# Nanobody variants against an Enterococcus toxin

The target is a RelE/StbE family addiction module toxin from Enterococcus.

Target sequence: MLNYRTTKRFDKDVKKLIKQGKPLEKLQTAMDLLINEEELGQEYKLHPLEPKNQIPKRWDMHIGGQSSDWVVIFYYEFEKNTIIFERTGSHSELFK

Starting nanobody, numbered sequentially rather than by an antibody scheme: QVQLVESGGGLVQPGGSLRLSCAASGFRFMLYIMNWVRQPPGKGLEWVSDISNDGFDTTYVDSVEGRFTIIRDNDKKMVYLQMTSLKTEDTAVYYCAKDRAGEGLEPLDHEGQGTQVTVSS

Co-folded model of the target and the binder:
Amino acid sequence: MLNYRTTKRFDKDVKKLIKQGKPLEKLQTAMDLLINEEELGQEYKLHPLEPKNQIPKRWDMHIGGQSSDWVVIFYYEFEKNTIIFERTGSHSELFK
Amino acid sequence: QVQLVESGGGLVQPGGSLRLSCAASGFRFMLYIMNWVRQPPGKGLEWVSDISNDGFDTTYVDSVEGRFTIIRDNDKKMVYLQMTSLKTEDTAVYYCAKDRAGEGLEPLDHEGQGTQVTVSS
Repeated sequence: MLNYRTTKRFDKDVKKLIKQGKPLEKLQTAMDLLINEEELGQEYKLHPLEPKNQIPKRWDMHIGGQSSDWVVIFYYEFEKNTIIFERTGSHSELFK
Repeated sequence: QVQLVESGGGLVQPGGSLRLSCAASGFRFMLYIMNWVRQPPGKGLEWVSDISNDGFDTTYVDSVEGRFTIIRDNDKKMVYLQMTSLKTEDTAVYYCAKDRAGEGLEPLDHEGQGTQVTVSS
């Protein structure tokens, strides 16, 4: 089980999703899987975010289902046993 | 069903301390910025403090900064307000509230009965 942090931007992203009526249970389920270090199903399409040589390395996880571009962006601070949730929302909006 | 249950209020002398508690249920607690608001006698609601989803970032209204500390426990779904150096103007009913997604025109979402804090000689 990891400790977790959320950035100020992540919290604002979540506030936007709440206003949009997004199904927050999908977000909480995804975060719980990551925090508890459980195996992810293939539907989450977990992959390193480009550029892959970022420090710290960023990860992209798809949480909205097959036709959704809803993602969570996160990274680890391994010395602190911590996952940091950085961004969430539509992939197209998060990357311009 | 969203429930917010405040407790820990009471009568204290100026300069005293209290710790308020808020037990939350019925919503995805870890996904909400949480707040304390208060209603002084005969006045409207006044925002007091908020705390980020992870509990790391806190903000306060100027009149309580340095005297009050907001804390959350996401495992227990609790919010606390540690109050020190209390003043008579801190007398109010205190509510915890979850922050709703809104345009800044919506009121903070509070649903509890609140807890009375009275600071008097």

Every structure and binding outcome here comes from computation, not from experiment.

## 1. p.Leu31Ile

Binder Leu31 rests against target Leu24, Leu27 and Met31. Is p.Leu31Ile predicted to benefit binding?

No, it is detrimental, and the starting design remains the running best. The variant cannot be placed reliably; branching nearer the backbone may fit this hydrophobic patch poorly.

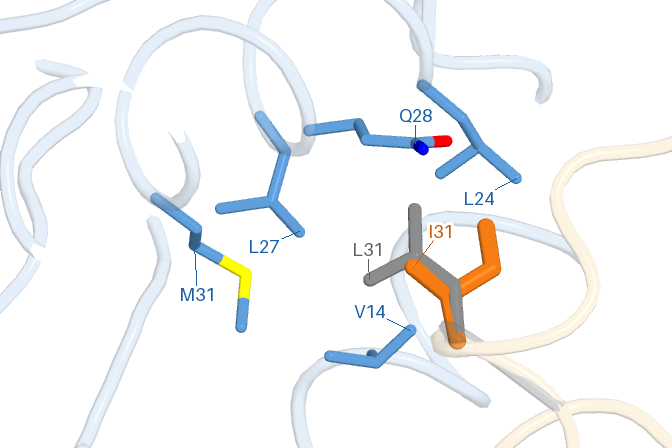
The p.Leu31Ile variant is overlaid on the earlier pose near target Leu24, Leu27 and Met31, with the old side chain gray, the new orange and target residues blue. Throughout, dashed lines are the polar contacts of just the one model drawn; the description keeps to bonds found in a majority of the models.

## 2. p.Ser52Arg and p.Asp99Leu

Binder Ser52 grazes target Asp11, and binder Asp99 grazes target Lys15. Is affinity predicted to rise or fall with p.Ser52Arg and p.Asp99Leu?

It is predicted to fall. No dependable binding pose emerges, and neither substitution can be blamed individually.

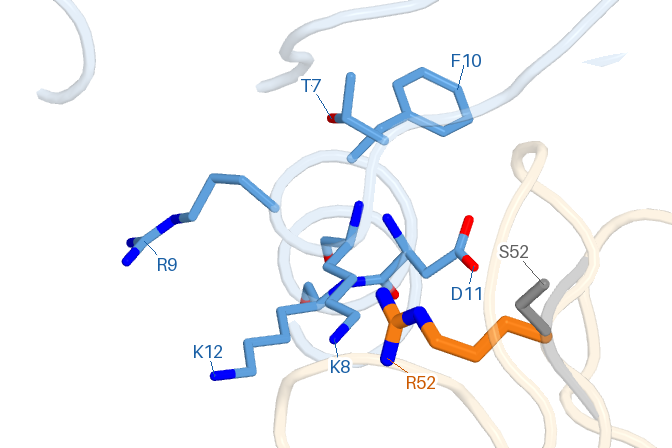
The p.Ser52Arg substitution is overlaid on the earlier pose near target Lys8 and Asp11.

## 3. p.Phe56Gln

Binder Phe56 lies against target Arg5. Is p.Phe56Gln a predicted gain, a loss or neutral for binding?

A loss. The binder's placement becomes uncertain, perhaps because glutamine lacks an aromatic face to set against arginine's flat, charged group.

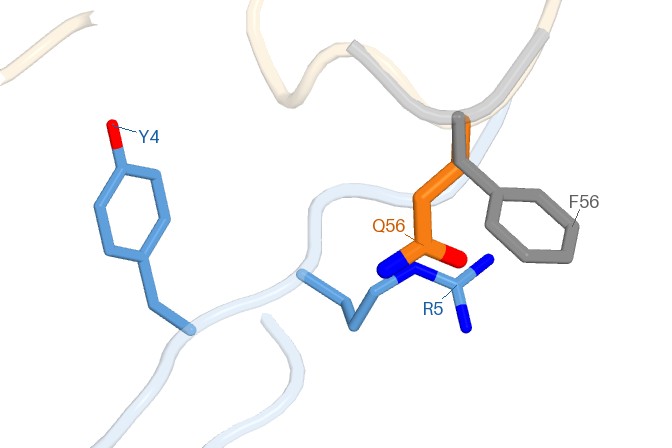
The p.Phe56Gln variant is overlaid on the earlier pose beside target Tyr4 and Arg5.

## 4. p.Asn53Leu

Binder Asn53 touches target Asp11, hydrogen bonding to it through both side chain and backbone. Can p.Asn53Leu be expected to help binding?

Yes, greatly, and this variant becomes the running best. Leu53 keeps the backbone bond and nestles against target Phe10, Asp11 and Val14. Covering this partly hydrophobic helical surface probably outweighs the lost side-chain bond.

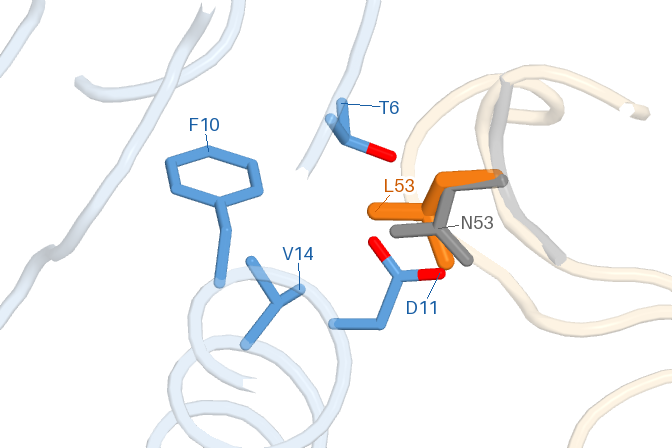
The p.Asn53Leu substitution appears with target Phe10, Asp11 and Val14.

## 5. p.Arg28Thr

Binder Arg28 contacts target Glu25 and Gln28. Is p.Arg28Thr expected to gain or lose affinity?

It is expected to gain, and it joins Leu53 in the running best. Thr28 keeps both contacts and adds target Leu24, suggesting that a compact side chain sits more snugly against this helix.

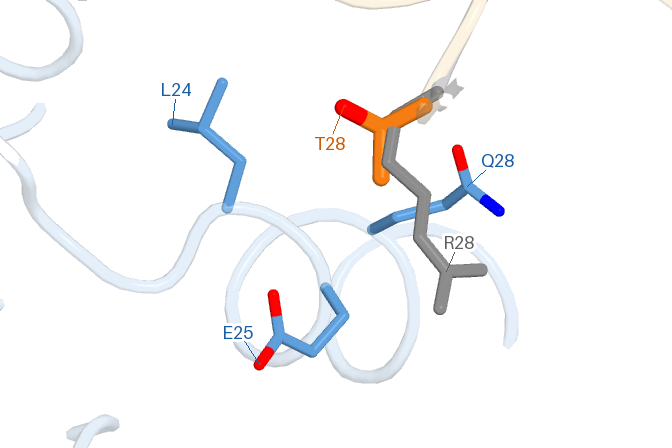
The p.Arg28Thr substitution is shown with target Leu24, Glu25 and Gln28.

## 6. p.Tyr32Ser and p.Ala101Val

Binder Tyr32 leans on target Ile18 and Leu24, while binder Ala101 skims target Lys15 and Lys19. Do p.Tyr32Ser and p.Ala101Val bring a predicted gain, a loss or no change?

A large loss. Neither new residue holds a steady contact, although binder Leu31 now reaches target Val14. Losing the ring is a plausible cause, but this pair cannot establish that.

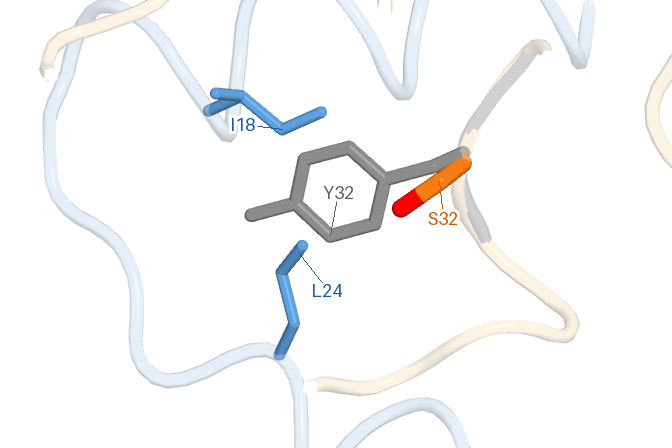
The p.Tyr32Ser substitution appears with target Ile18 and Leu24.

## 7. p.Phe56Glu

The ring of binder Phe56 meets target Arg5. Does p.Phe56Glu benefit modelled binding?

No, it is detrimental. Glu56 still touches that arginine but forms no salt bridge, so an opposite charge seems a poor replacement for the ring.

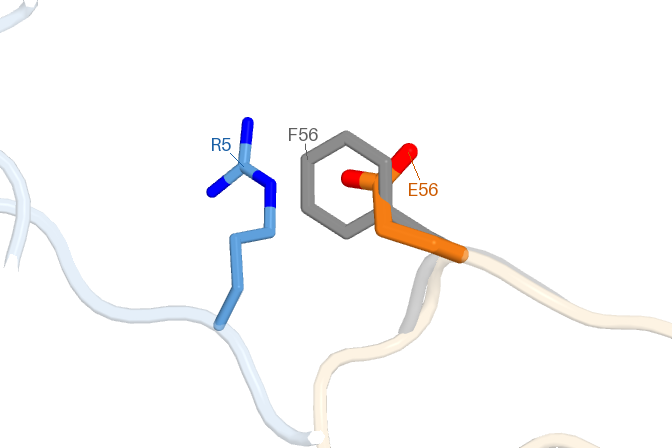
The p.Phe56Glu substitution is drawn beside target Arg5.

## 8. p.Arg100Ser

Binder Arg100 has no lasting contact with the target. Is p.Arg100Ser predicted to raise or lower affinity?

Neither, and the running best keeps Arg100. Ser100 is similarly unengaged, which may explain the indifference.

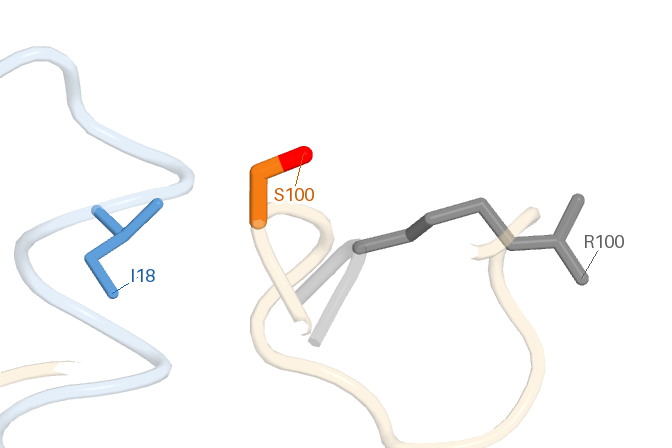
The p.Arg100Ser substitution is shown with target Ile18.

## 9. p.Tyr32Ser and p.Leu53Phe

Binder Tyr32 touches target Ile18 and Leu24; binder Leu53 touches target Phe10, Asp11 and Val14. Is p.Tyr32Ser with p.Leu53Phe a computed gain, a loss or neutral?

A large loss, leaving no trustworthy pose. Phenylalanine may crowd its site, but the missing tyrosine could equally be responsible.

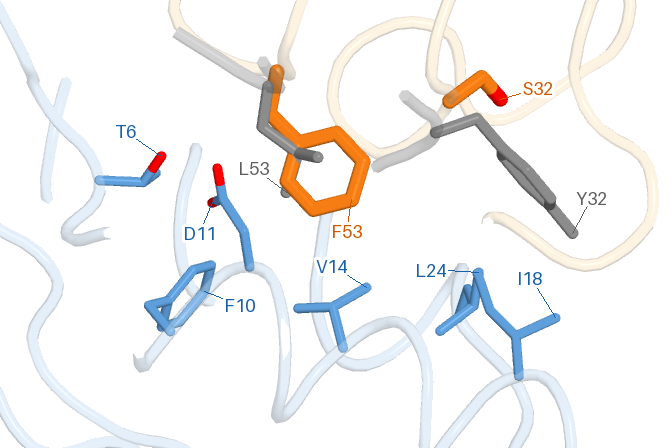
The p.Tyr32Ser and p.Leu53Phe substitutions appear with target Phe10, Val14, Ile18 and Leu24.

## 10. p.Phe56Asp

Binder Phe56 sits against the positively charged target Arg5. Is p.Phe56Asp predicted to improve binding?

No, it is strongly detrimental, even though Asp56 touches the arginine and forms a salt bridge. An ion pair must repay the cost of shedding water, and here it may be worth less than broad aromatic contact.

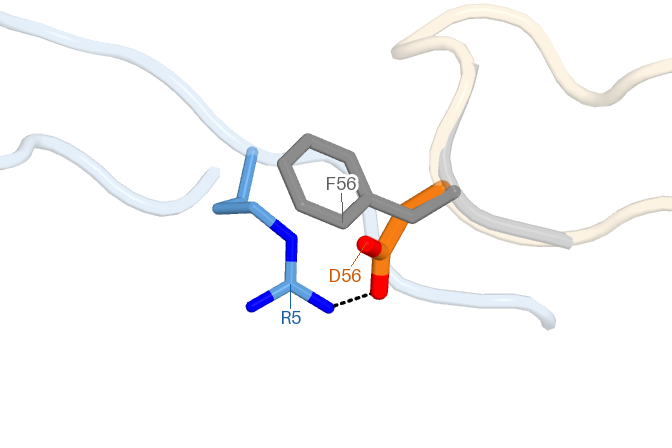
The p.Phe56Asp substitution is shown beside target Arg5.

## 11. p.Phe56Tyr

Target Arg5 is the only steady partner of binder Phe56. Is p.Phe56Tyr expected to gain or lose affinity?

Predicted affinity roughly holds, and Phe56 stays. Tyr56 preserves the contact. Since glutamine, glutamate and aspartate all fare worse, the aromatic ring appears to be what matters.

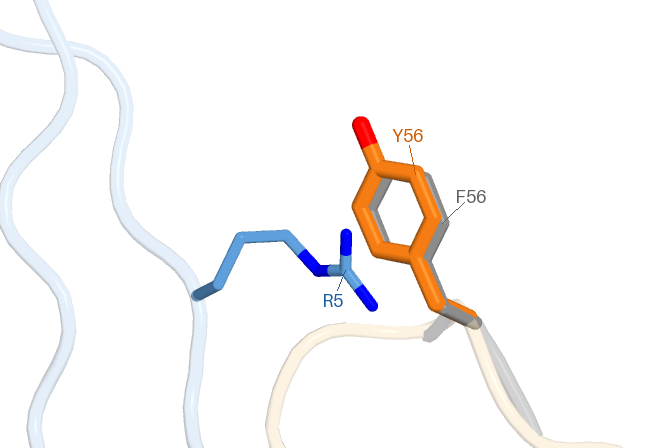
The p.Phe56Tyr substitution appears beside target Arg5.

## 12. p.Tyr32Ser

Binder Tyr32 spans target Ile18 and Leu24. Is p.Tyr32Ser alone a predicted gain, a loss or neutral?

A large loss. Ser32 makes no stable contact, and binder Thr28 loses target Gln28. Binder Met30 gains target Met31 and binder Glu103 forms a salt bridge with target Lys19, but these do not compensate. Serine is probably too small and polar for this patch, which could also account for variants 6 and 9.

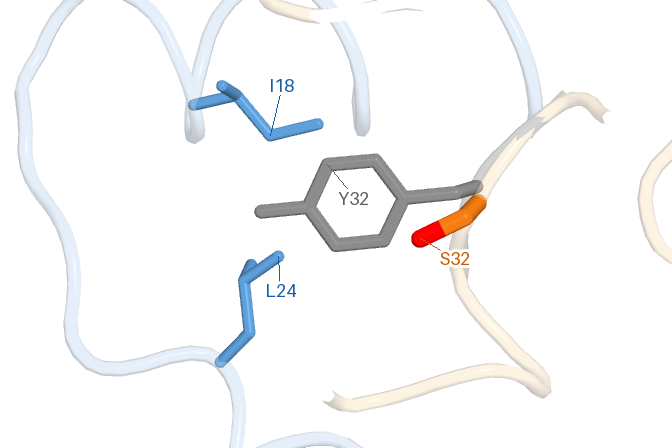
The p.Tyr32Ser substitution is drawn with target Ile18 and Leu24.

## 13. p.Asp54Asn

Binder Asp54 lies against a target strand, forming a salt bridge with its Arg5 and a hydrogen bond to its Thr6 backbone. Can p.Asp54Asn be expected to help binding?

No, it is highly detrimental, and no reliable pose remains. Asparagine is similar in size but neutral, so the negative charge probably matters.

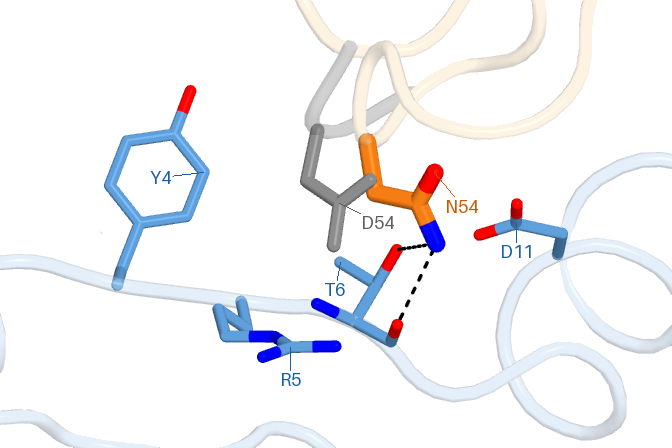
The p.Asp54Asn substitution is shown with target Arg5 and Thr6.

## 14. p.Leu31Phe

In the running best, binder Leu31 contacts target Leu24, Leu27, Gln28 and Met31. Is p.Leu31Phe predicted to raise or lower affinity?

It is predicted to lower it sharply. Phe31 keeps those partners and adds target Val14, but binder Thr28, Tyr32 and Leu53 lose target Gln28, Leu24 and Phe10, respectively. The larger ring seems to disturb its neighbors' fit.

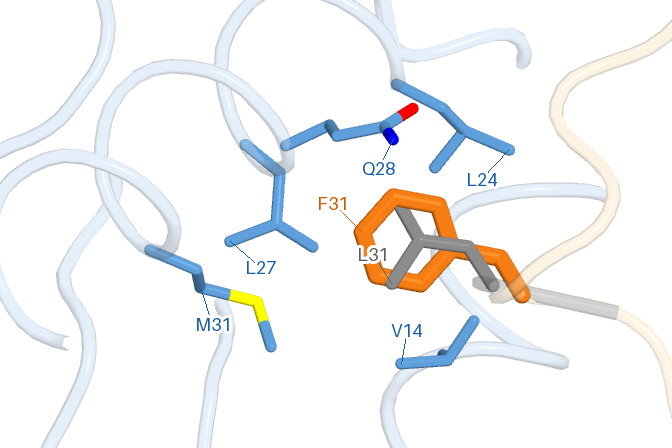
The p.Leu31Phe substitution appears among target Val14, Leu24, Leu27, Gln28 and Met31.

## 15. p.Leu53His and p.Asp54Gln

Binder Leu53 meets target Phe10, Asp11 and Val14, while binder Asp54 holds target Arg5 and Thr6. Is p.Leu53His with p.Asp54Gln a modelled gain, a loss or neutral?

A large loss, with the binder's position unresolved. The pair removes a hydrophobic side chain and a negative charge, and either change could be responsible.

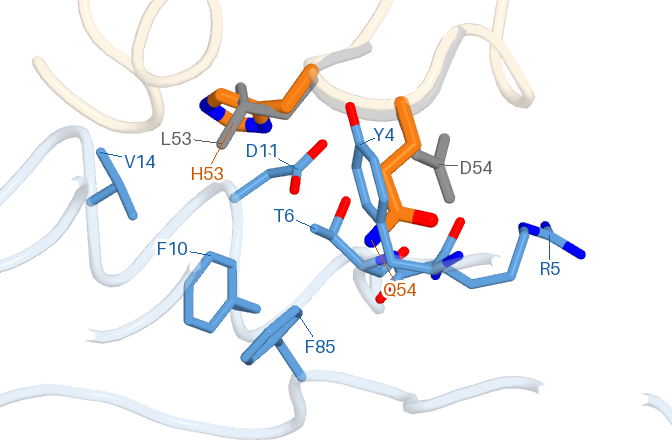
The p.Leu53His and p.Asp54Gln substitutions are overlaid on the earlier pose near target Arg5, Thr6, Phe10 and Asp11.

## 16. p.Arg100Ile and p.Ala101Gly

Binder Arg100 lacks a steady partner, and binder Ala101 only brushes target Lys15 and Lys19. Are p.Arg100Ile and p.Ala101Gly predicted to benefit binding?

Yes, and both enter the running best. Ile100 lightly touches target Ile18 and Lys19, and Gly101 grazes target Lys15. Such faint contacts do not explain the gain, and neither substitution earns the credit alone.

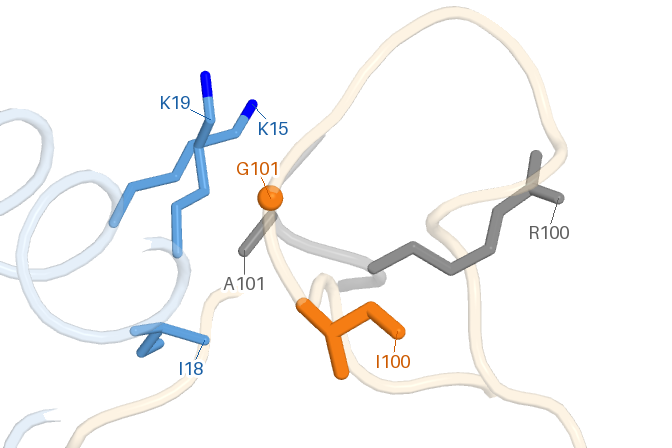
The p.Arg100Ile and p.Ala101Gly substitutions appear with target Lys15, Ile18 and Lys19.

## 17. p.Gly102Asp

Binder Gly102 just reaches target Lys15. Is p.Gly102Asp expected to gain or lose affinity?

Likely neither, so Gly102 stays. Asp102 finds no consistent partner, and its charge apparently adds little.

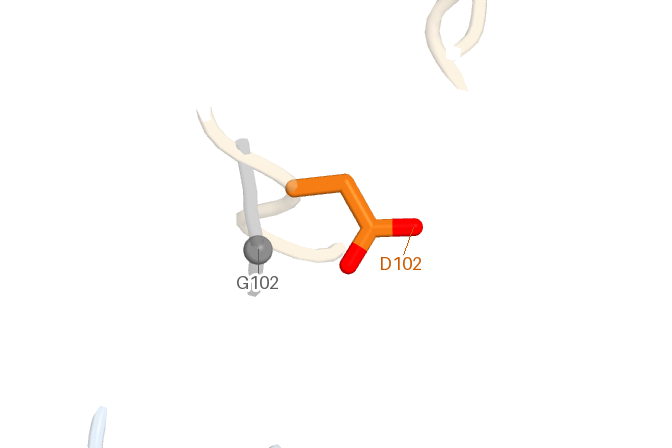
The p.Gly102Asp substitution is shown with no target residue near enough to draw.

## 18. p.Ser52His

Binder Ser52 makes only glancing contact with target Asp11. Is p.Ser52His a predicted gain, a loss or neutral?

A loss. His52 touches and hydrogen bonds to target Asp11, but binder Leu53 loses its backbone bond there, and binder Asp54 no longer packs against target Thr6. The added bulk may displace more valuable interactions.

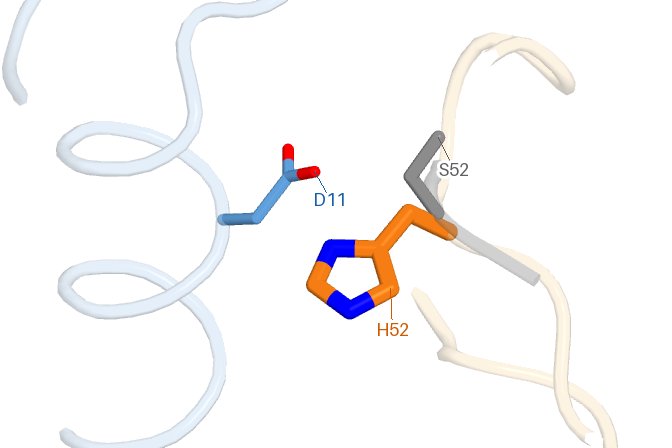
The p.Ser52His substitution is drawn beside target Asp11.

## The overall best design

The best design carries p.Arg28Thr, p.Asn53Leu, p.Arg100Ile and p.Ala101Gly. It is predicted to bind far better than the start, with a confidently modelled interface.

Final sequence: QVQLVESGGGLVQPGGSLRLSCAASGFTFMLYIMNWVRQPPGKGLEWVSDISLDGFDTTYVDSVEGRFTIIRDNDKKMVYLQMTSLKTEDTAVYYCAKDIGGEGLEPLDHEGQGTQVTVSS

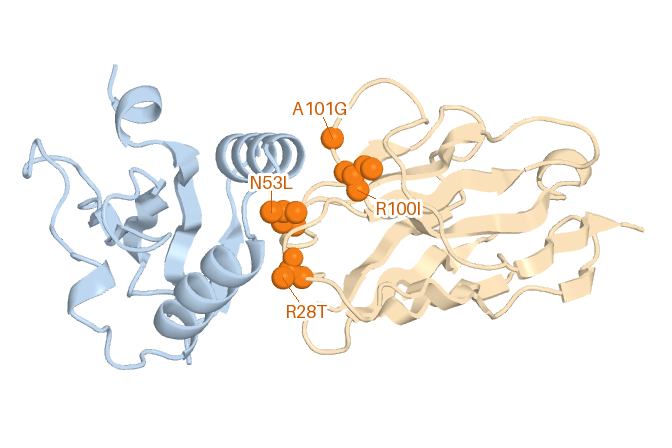
The final complex shows the target in pale blue, the binder in pale orange and side chains that differ from the start as orange spheres.

## What this target wants from a binder

Against the target's helices, the predictions favor hydrophobic side chains of closely matched size. Binder Leu53 covers target Phe10 and Val14, binder Leu31 fits target Leu24, Leu27 and Met31, and binder Tyr32 spans target Ile18 and Leu24. At binder position 28, compact threonine is preferred to arginine.

Along the target's strand, they favor negatively charged Asp54 and an aromatic ring at binder position 56, both engaging target Arg5. Binder Ile100 and Gly101 are favored as a pair, for unclear reasons. In the final model, binder Met30 and Asn74 also contact target Tyr4, and binder Asp99 forms a salt bridge with target Lys15, though no variant isolates their value.

The predictions argue against isoleucine or phenylalanine at binder position 31, serine at 32, bulk at 52, a neutral amide at 54 and loss of the ring at 56. A new contact is no guarantee of stronger predicted binding, especially when it costs neighboring residues theirs.